Biochemist: The target is a DUF953 domain-containing protein from an unclassified Gemella, possibly just one domain: MMQTFEENIKNFLKIISDDAQNKLSTEEGAIVFVGRSSCPFCRKFAPKLKNVVDQLEKNVYFVDSENVFDNNLVSFREKYNIKTVPALLILKNNEVKVVMDSSLSEKEIENFILA

The starting binder is a nanobody: QVQLVESGGGLVQAGGSLRLSCAASRSDFSTYYIGWYRQAPGKQRELVADISSDGIANYADSVKGRFTIARDNAKNTAYLQMNSLKPEDTAVYYCNALRDGPDPVELWGQGTQVTVSS

Predicted structure:
Amino acid sequence: MMQTFEENIKNFLKIISDDAQNKLSTEEGAIVFVGRSSCPFCRKFAPKLKNVVDQLEKNVYFVDSENVFDNNLVSFREKYNIKTVPALLILKNNEVKVVMDSSLSEKEIENFILA
Amino acid sequence: QVQLVESGGGLVQAGGSLRLSCAASRSDFSTYYIGWYRQAPGKQRELVADISSDGIANYADSVKGRFTIARDNAKNTAYLQMNSLKPEDTAVYYCNALRDGPDPVELWGQGTQVTVSS
Repeated sequence: MMQTFEENIKNFLKIISDDAQNKLSTEEGAIVFVGRSSCPFCRKFAPKLKNVVDQLEKNVYFVDSENVFDNNLVSFREKYNIKTVPALLILKNNEVKVVMDSSLSEKEIENFILA
Repeated sequence: QVQLVESGGGLVQAGGSLRLSCAASRSDFSTYYIGWYRQAPGKQRELVADISSDGIANYADSVKGRFTIARDNAKNTAYLQMNSLKPEDTAVYYCNALRDGPDPVELWGQGTQVTVSS
């Protein structure tokens, strides 16, 4: 199960929260996934996200919510109102959109990313 | 606010057993995914075992065959039975409750120390 999560995110770029905050402030279209391998809902969400972004040929930045060495993680999550994981964020038109719903279908994930 | 309370930790010799309890103060306990995590000094917190709302359990490879997770929805309590304890099991053990959906919830307990002496 945790091994399957890592396989699904292996092509995502793992970054710390400070870097994610910079991407969400400066890189139009940046996609950030916040989650952890120990969360069953993150394990449910990750394969769907992988399939969508592989098909769209888009990169995803991954922030590990269990990274004890990520000192800005609490502040980062407060800034974007990330109360639970999995969370998917995108910078669009200088606005950060956030969704926290592991039950989204692949089509709904695609719609969130492209809208 | 913490609405999960862990108990049952303590000092035990290698080969011994402990039973951890996670008591919830919420009446909707039966809707949650319940997990036990542990964190040793200087290490990442790791999932040890979890149990779904309908009673399906999963275990980390390092504890399979030694630990058993269970839930008693009538008592709003989850349990972790830990047998054949090893010094490597020494950690703070945390209870976690998760609910998915349009009203997602995540709760953590304060933790209980387990120390296994050789």

Where do they meet?

Structural biologist: Numbering each chain sequentially, the site includes the target's helical P40 and F41 and loop residues around S38, V68, T84 and S102. The nanobody approaches with CDR3, Y33 of CDR1, and framework residues Y37, Q44 and L47. Every structure here is computed, so every binding effect is a prediction too.

Biochemist: Each round edits the incumbent, the best design so far. Which way would D100→I move binding?

Structural biologist: Downward, by prediction. In CDR3, D100 rests against target F41, forms a salt bridge with target K44 and hydrogen-bonds to target S102, though it lies near the like-charged target D101. Isoleucine cannot make those polar bonds, and the variant has no reliable placement.

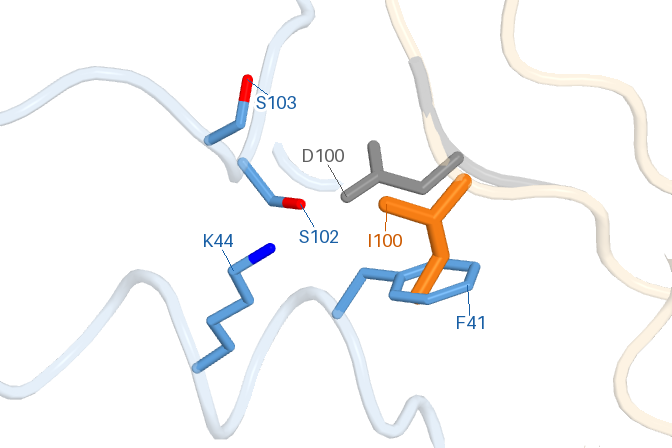
D100→I overlaid on the earlier pose near target F41, K44 and S102, with the old side chain gray, the new orange and target residues blue. Here and below, any dashes link polar atoms that lie close in one sampled model; the text goes by what most predictions agree on, which may be fewer bonds.

Biochemist: Would you classify L98→M as affinity-enhancing, affinity-reducing or neutral?

Structural biologist: Affinity-enhancing in the model, so it becomes the incumbent. This CDR3 leucine lies against target P40 and F41, whereas methionine meets C39 and F41. Its flexible, unbranched chain may fit that hydrophobic patch more comfortably.

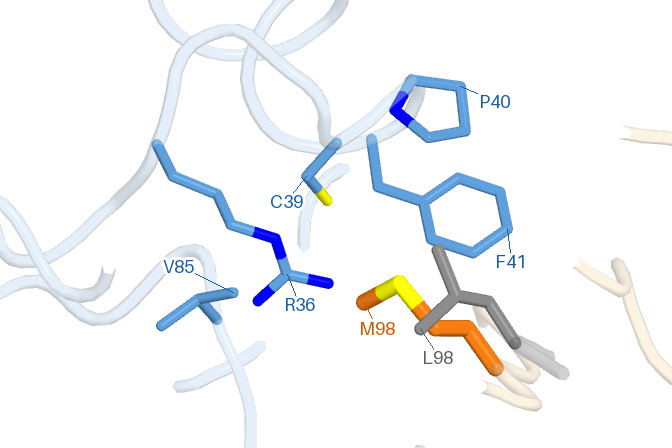
L98→M beside target C39, P40 and F41.

Biochemist: What's the binding outcome of V105→E?

Structural biologist: No meaningful predicted shift, so the incumbent stays. Valine and glutamate both just graze target T84, which suggests this CDR3 position is too peripheral for the charge to matter.

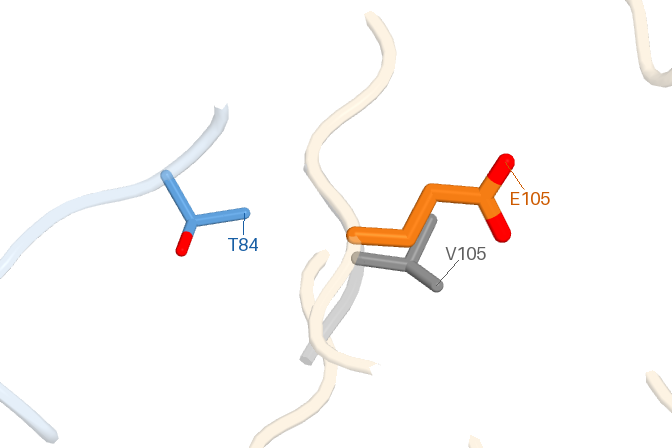
V105→E beside target T84.

Biochemist: Would dropping N96→Y + M98→F from the panel mean missing a better binder?

Structural biologist: No, predicted binding declines sharply. In CDR3, N96 skims target R36 while M98 nestles against target C39 and F41. Two rigid rings may crowd that area, but without a dependable pose I can't blame either individually.

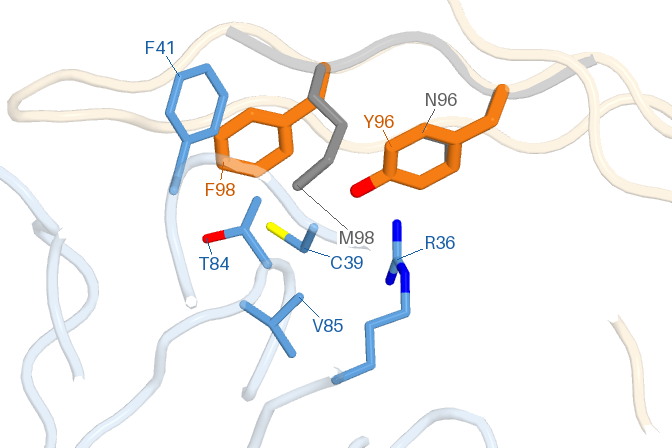
N96→Y + M98→F overlaid on the earlier pose near target R36, C39 and F41.

Biochemist: True or false: M98→I + P104→A would outperform the incumbent.

Structural biologist: False, it is expected to underperform. Isoleucine reshapes the side chain facing target C39 and F41, and alanine replaces a CDR3 proline that leans on target T84. Losing the proline might loosen the loop, but the placement is uncertain and the effects are inseparable.

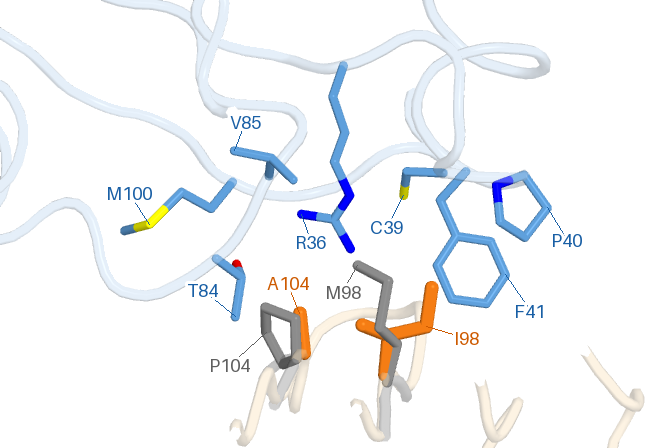
M98→I + P104→A near target C39, F41 and T84.

Biochemist: Give me a call on Y33→L + R99→Y: keep, cut or indifferent?

Structural biologist: Cut; modelled binding worsens. The nanobody's Y33 covers target P40 and F41, while R99 in CDR3 only brushes F41. Leucine may be a poor substitute for a broad ring there, though no trustworthy pose emerges and R99→Y could contribute.

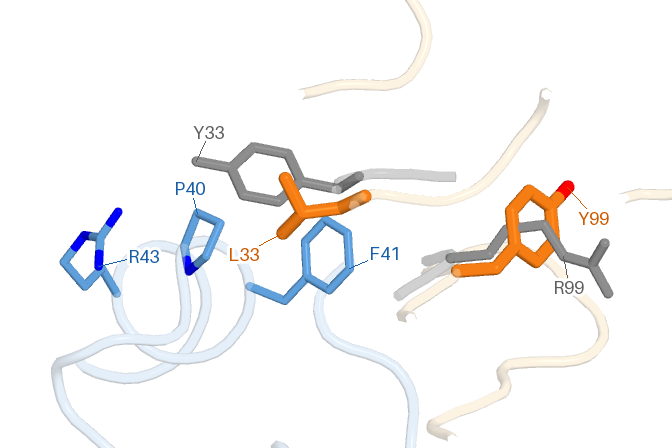
Y33→L + R99→Y near target P40, F41 and R43.

Biochemist: In what direction, if any, would D100→S + V105→P move binding?

Structural biologist: Steeply downward, the prediction says. Serine forfeits the salt bridge to target K44, and proline constrains the backbone where valine grazed target T84. Either might disturb CDR3, and the resulting contacts can't be read with confidence.

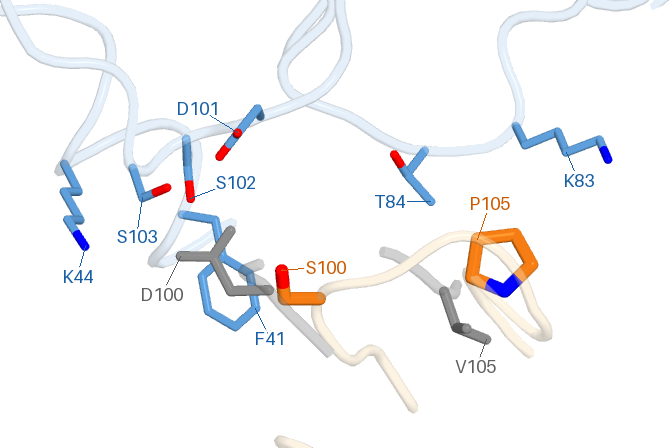
D100→S + V105→P near target F41, K44, T84 and S102.

Biochemist: Is M98→W + G101→L affinity-enhancing, affinity-reducing or neutral?

Structural biologist: Strongly affinity-reducing, as computed. Tryptophan is much bulkier than the methionine against target C39 and F41, and leucine adds a side chain where CDR3 passes lightly over target M100 and D101. Crowding is plausible, though the complex is too uncertain to show it.

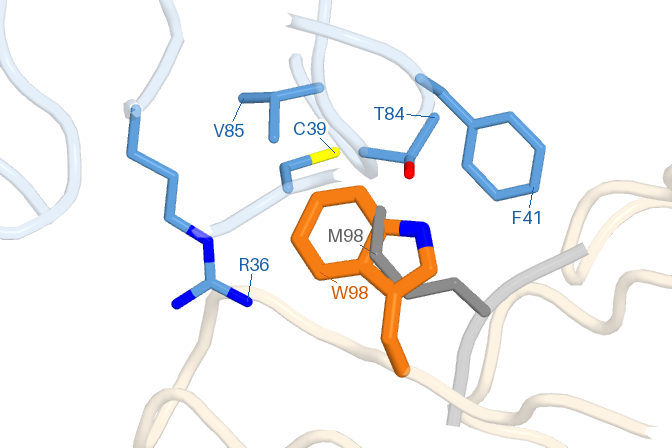
M98→W near target C39, F41 and V85.

Biochemist: What's the outcome of M98→L + D100→R?

Structural biologist: A large predicted reduction, with no credible pose. Leucine restores the starting residue beside target F41, which did give a defined interface, so I suspect the arginine. It puts a long, positive side chain where aspartate paired with the positive target K44.

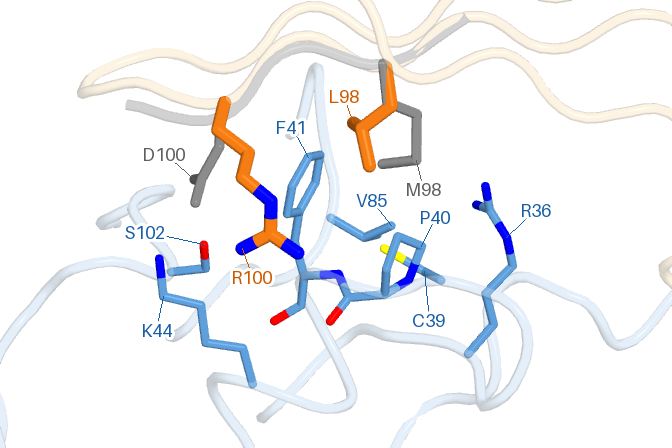
M98→L + D100→R overlaid on the earlier pose near target F41, K44 and S102.

Biochemist: If I drop D100→G + V105→E, would I miss a better binder?

Structural biologist: Yes, keep it; it is predicted to bind far better and becomes the incumbent. Glycine gives up the salt bridge to target K44 and only skims target F41 and S102, but the nanobody's G101 gains a backbone hydrogen bond to S102. E105 still grazes target T84.

Since V105→E alone was neutral, glycine probably drives the gain, although the two may cooperate. It removes the like charge near target D101, but so did isoleucine, serine and arginine. I therefore infer that its small size or backbone freedom lets the loop settle.

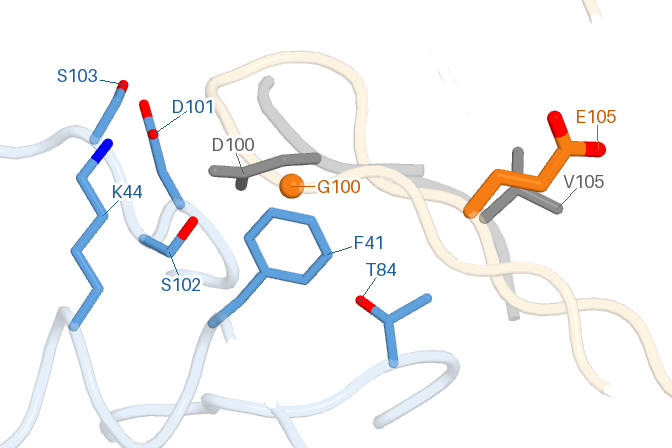
D100→G + V105→E near target F41, K44, T84, D101 and S102.

Biochemist: True or false: Y33→V + N96→Y would beat the incumbent.

Structural biologist: False, it should fall far short according to the model. Valine offers much less surface than the tyrosine covering target P40 and F41, and position 96 gains bulk near target R36. Either could be responsible, and the docking is unresolved.

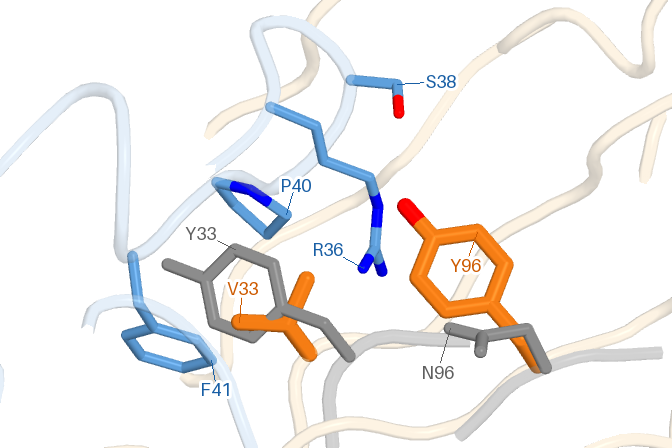
Y33→V + N96→Y near target R36, P40 and F41.

Biochemist: Keep, cut or indifferent on G100→H + E106→M?

Structural biologist: Cut; expected binding worsens greatly. Histidine puts a side chain back beside target F41 and S102, while methionine cannot sustain the salt bridge from CDR3's E106 to target R36. Both could hurt, but no firm pose separates them.

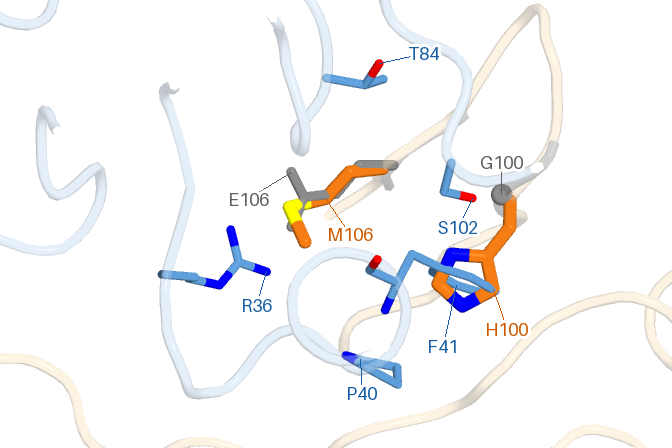
G100→H + E106→M overlaid on the earlier pose near target R36, F41 and S102.

Biochemist: Which way would Y33→P + P104→E move binding?

Structural biologist: Far downward in the prediction, with the binding mode unclear. The aromatic ring over target P40 and F41 goes, as does the proline now resting on target T84 and M100. Lost packing and altered loop shapes are both reasonable explanations.

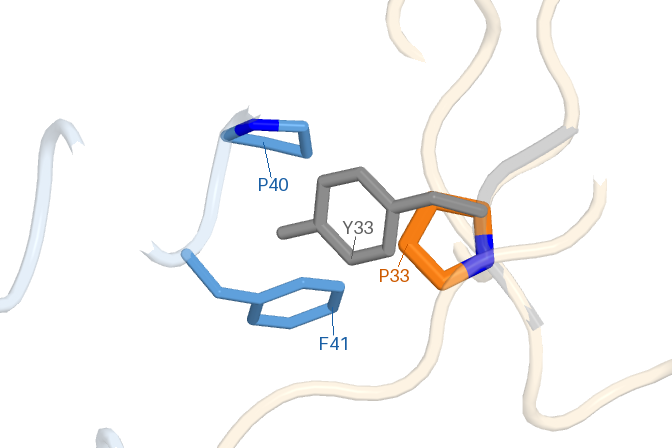
Y33→P overlaid on the earlier pose beside target P40 and F41.

Biochemist: How would you classify N96→S + G101→N for affinity?

Structural biologist: Markedly affinity-reducing, by computation. N96 has only a glancing contact with target R36, whereas the nanobody's G101 bonds through its backbone to target S102. Asparagine might disfavor the geometry that bond needs, although I have no reliable structure and can't rule out the serine.

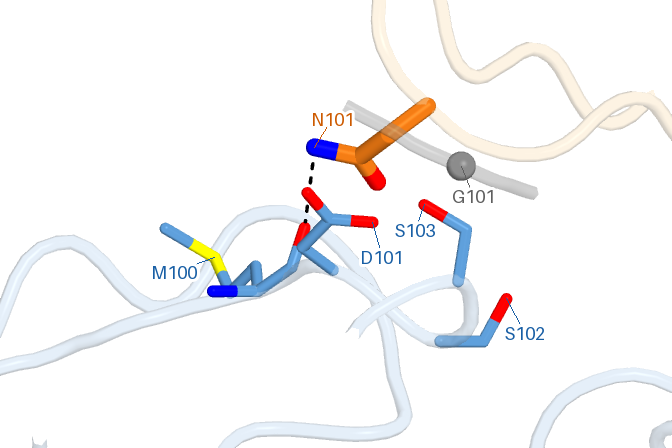
G101→N near target M100, D101 and S102.

Biochemist: What's the binding outcome of M98→I + P102→R?

Structural biologist: A predicted improvement, and the new incumbent. Isoleucine keeps the contact with target F41 but loses C39. In CDR3, arginine lies against target D101 as proline did, and elsewhere the nanobody's Q44 gains a hydrogen bond to target N67.

A positive charge may suit that acidic neighbor, though no salt bridge appears, and neither edit is isolated. M98→I lost earlier alongside P104→A, so its companion or the surrounding loop seems to matter.

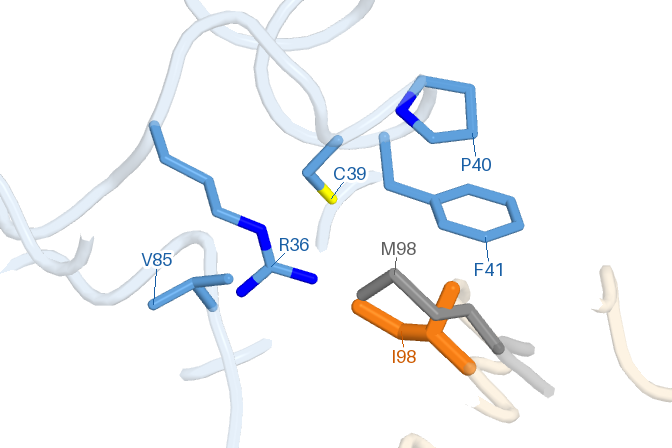
M98→I near target C39, P40 and F41.

Biochemist: Would leaving out G101→K + R102→Y cost me a better binder?

Structural biologist: No, modelled binding drops heavily. Lysine replaces the glycine whose backbone bonds to target S102, and tyrosine removes the positive charge beside target D101. The added bulk may displace the loop, but no convincing arrangement emerges.

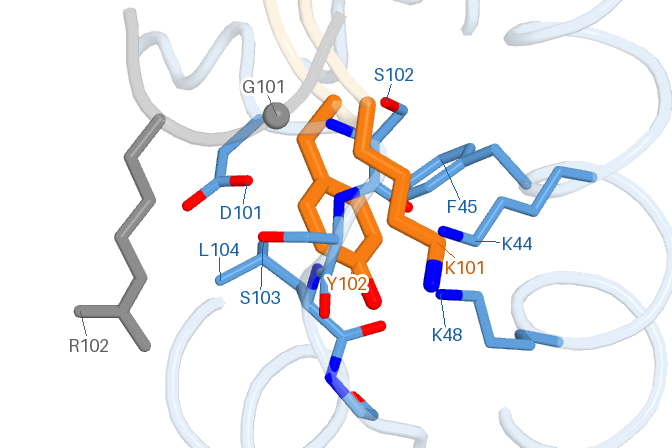
G101→K + R102→Y overlaid on the earlier pose near target K44, D101 and S102.

Biochemist: Which design comes out best overall?

Structural biologist: The one carrying L98→I + D100→G + P102→R + V105→E relative to the start. It is predicted to bind far better, with a confidently modelled interface: QVQLVESGGGLVQAGGSLRLSCAASRSDFSTYYIGWYRQAPGKQRELVADISSDGIANYADSVKGRFTIARDNAKNTAYLQMNSLKPEDTAVYYCNAIRGGRDPEELWGQGTQVTVSS

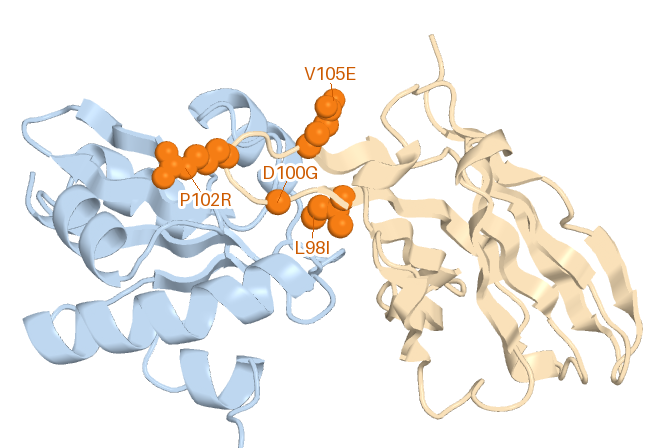
The final complex, with the target pale blue, the binder pale orange and side chains that differ from the start as orange spheres.

Biochemist: So what does this target want from a binder?

Structural biologist: The predictions favor hydrophobic cover for target P40 and F41, with the nanobody's aromatic Y33 over both and a medium-sized side chain, methionine or isoleucine, at 98. They favor glycines at binder positions 100 and 101, apparently letting the backbone reach target S102, and accommodate arginine at 102 beside target D101. The binder's P104 rests on target T84 and M100, and its acidic E106 pairs with target R36. Position 105 accepts valine or glutamate.

The framework contributes too, though no round edits it. Y37 hydrogen-bonds to target R36 and S38, L47 sits against S38, and Q44 hydrogen-bonds to target N67 and the V68 backbone while touching F69.

The predictions argue against rings at binder positions 96 and 98, bulk at 100 or 101, and replacing Y33, P104 or E106. Most of those warnings come from paired edits with uncertain poses, so they are firmer for the combinations than for any single residue.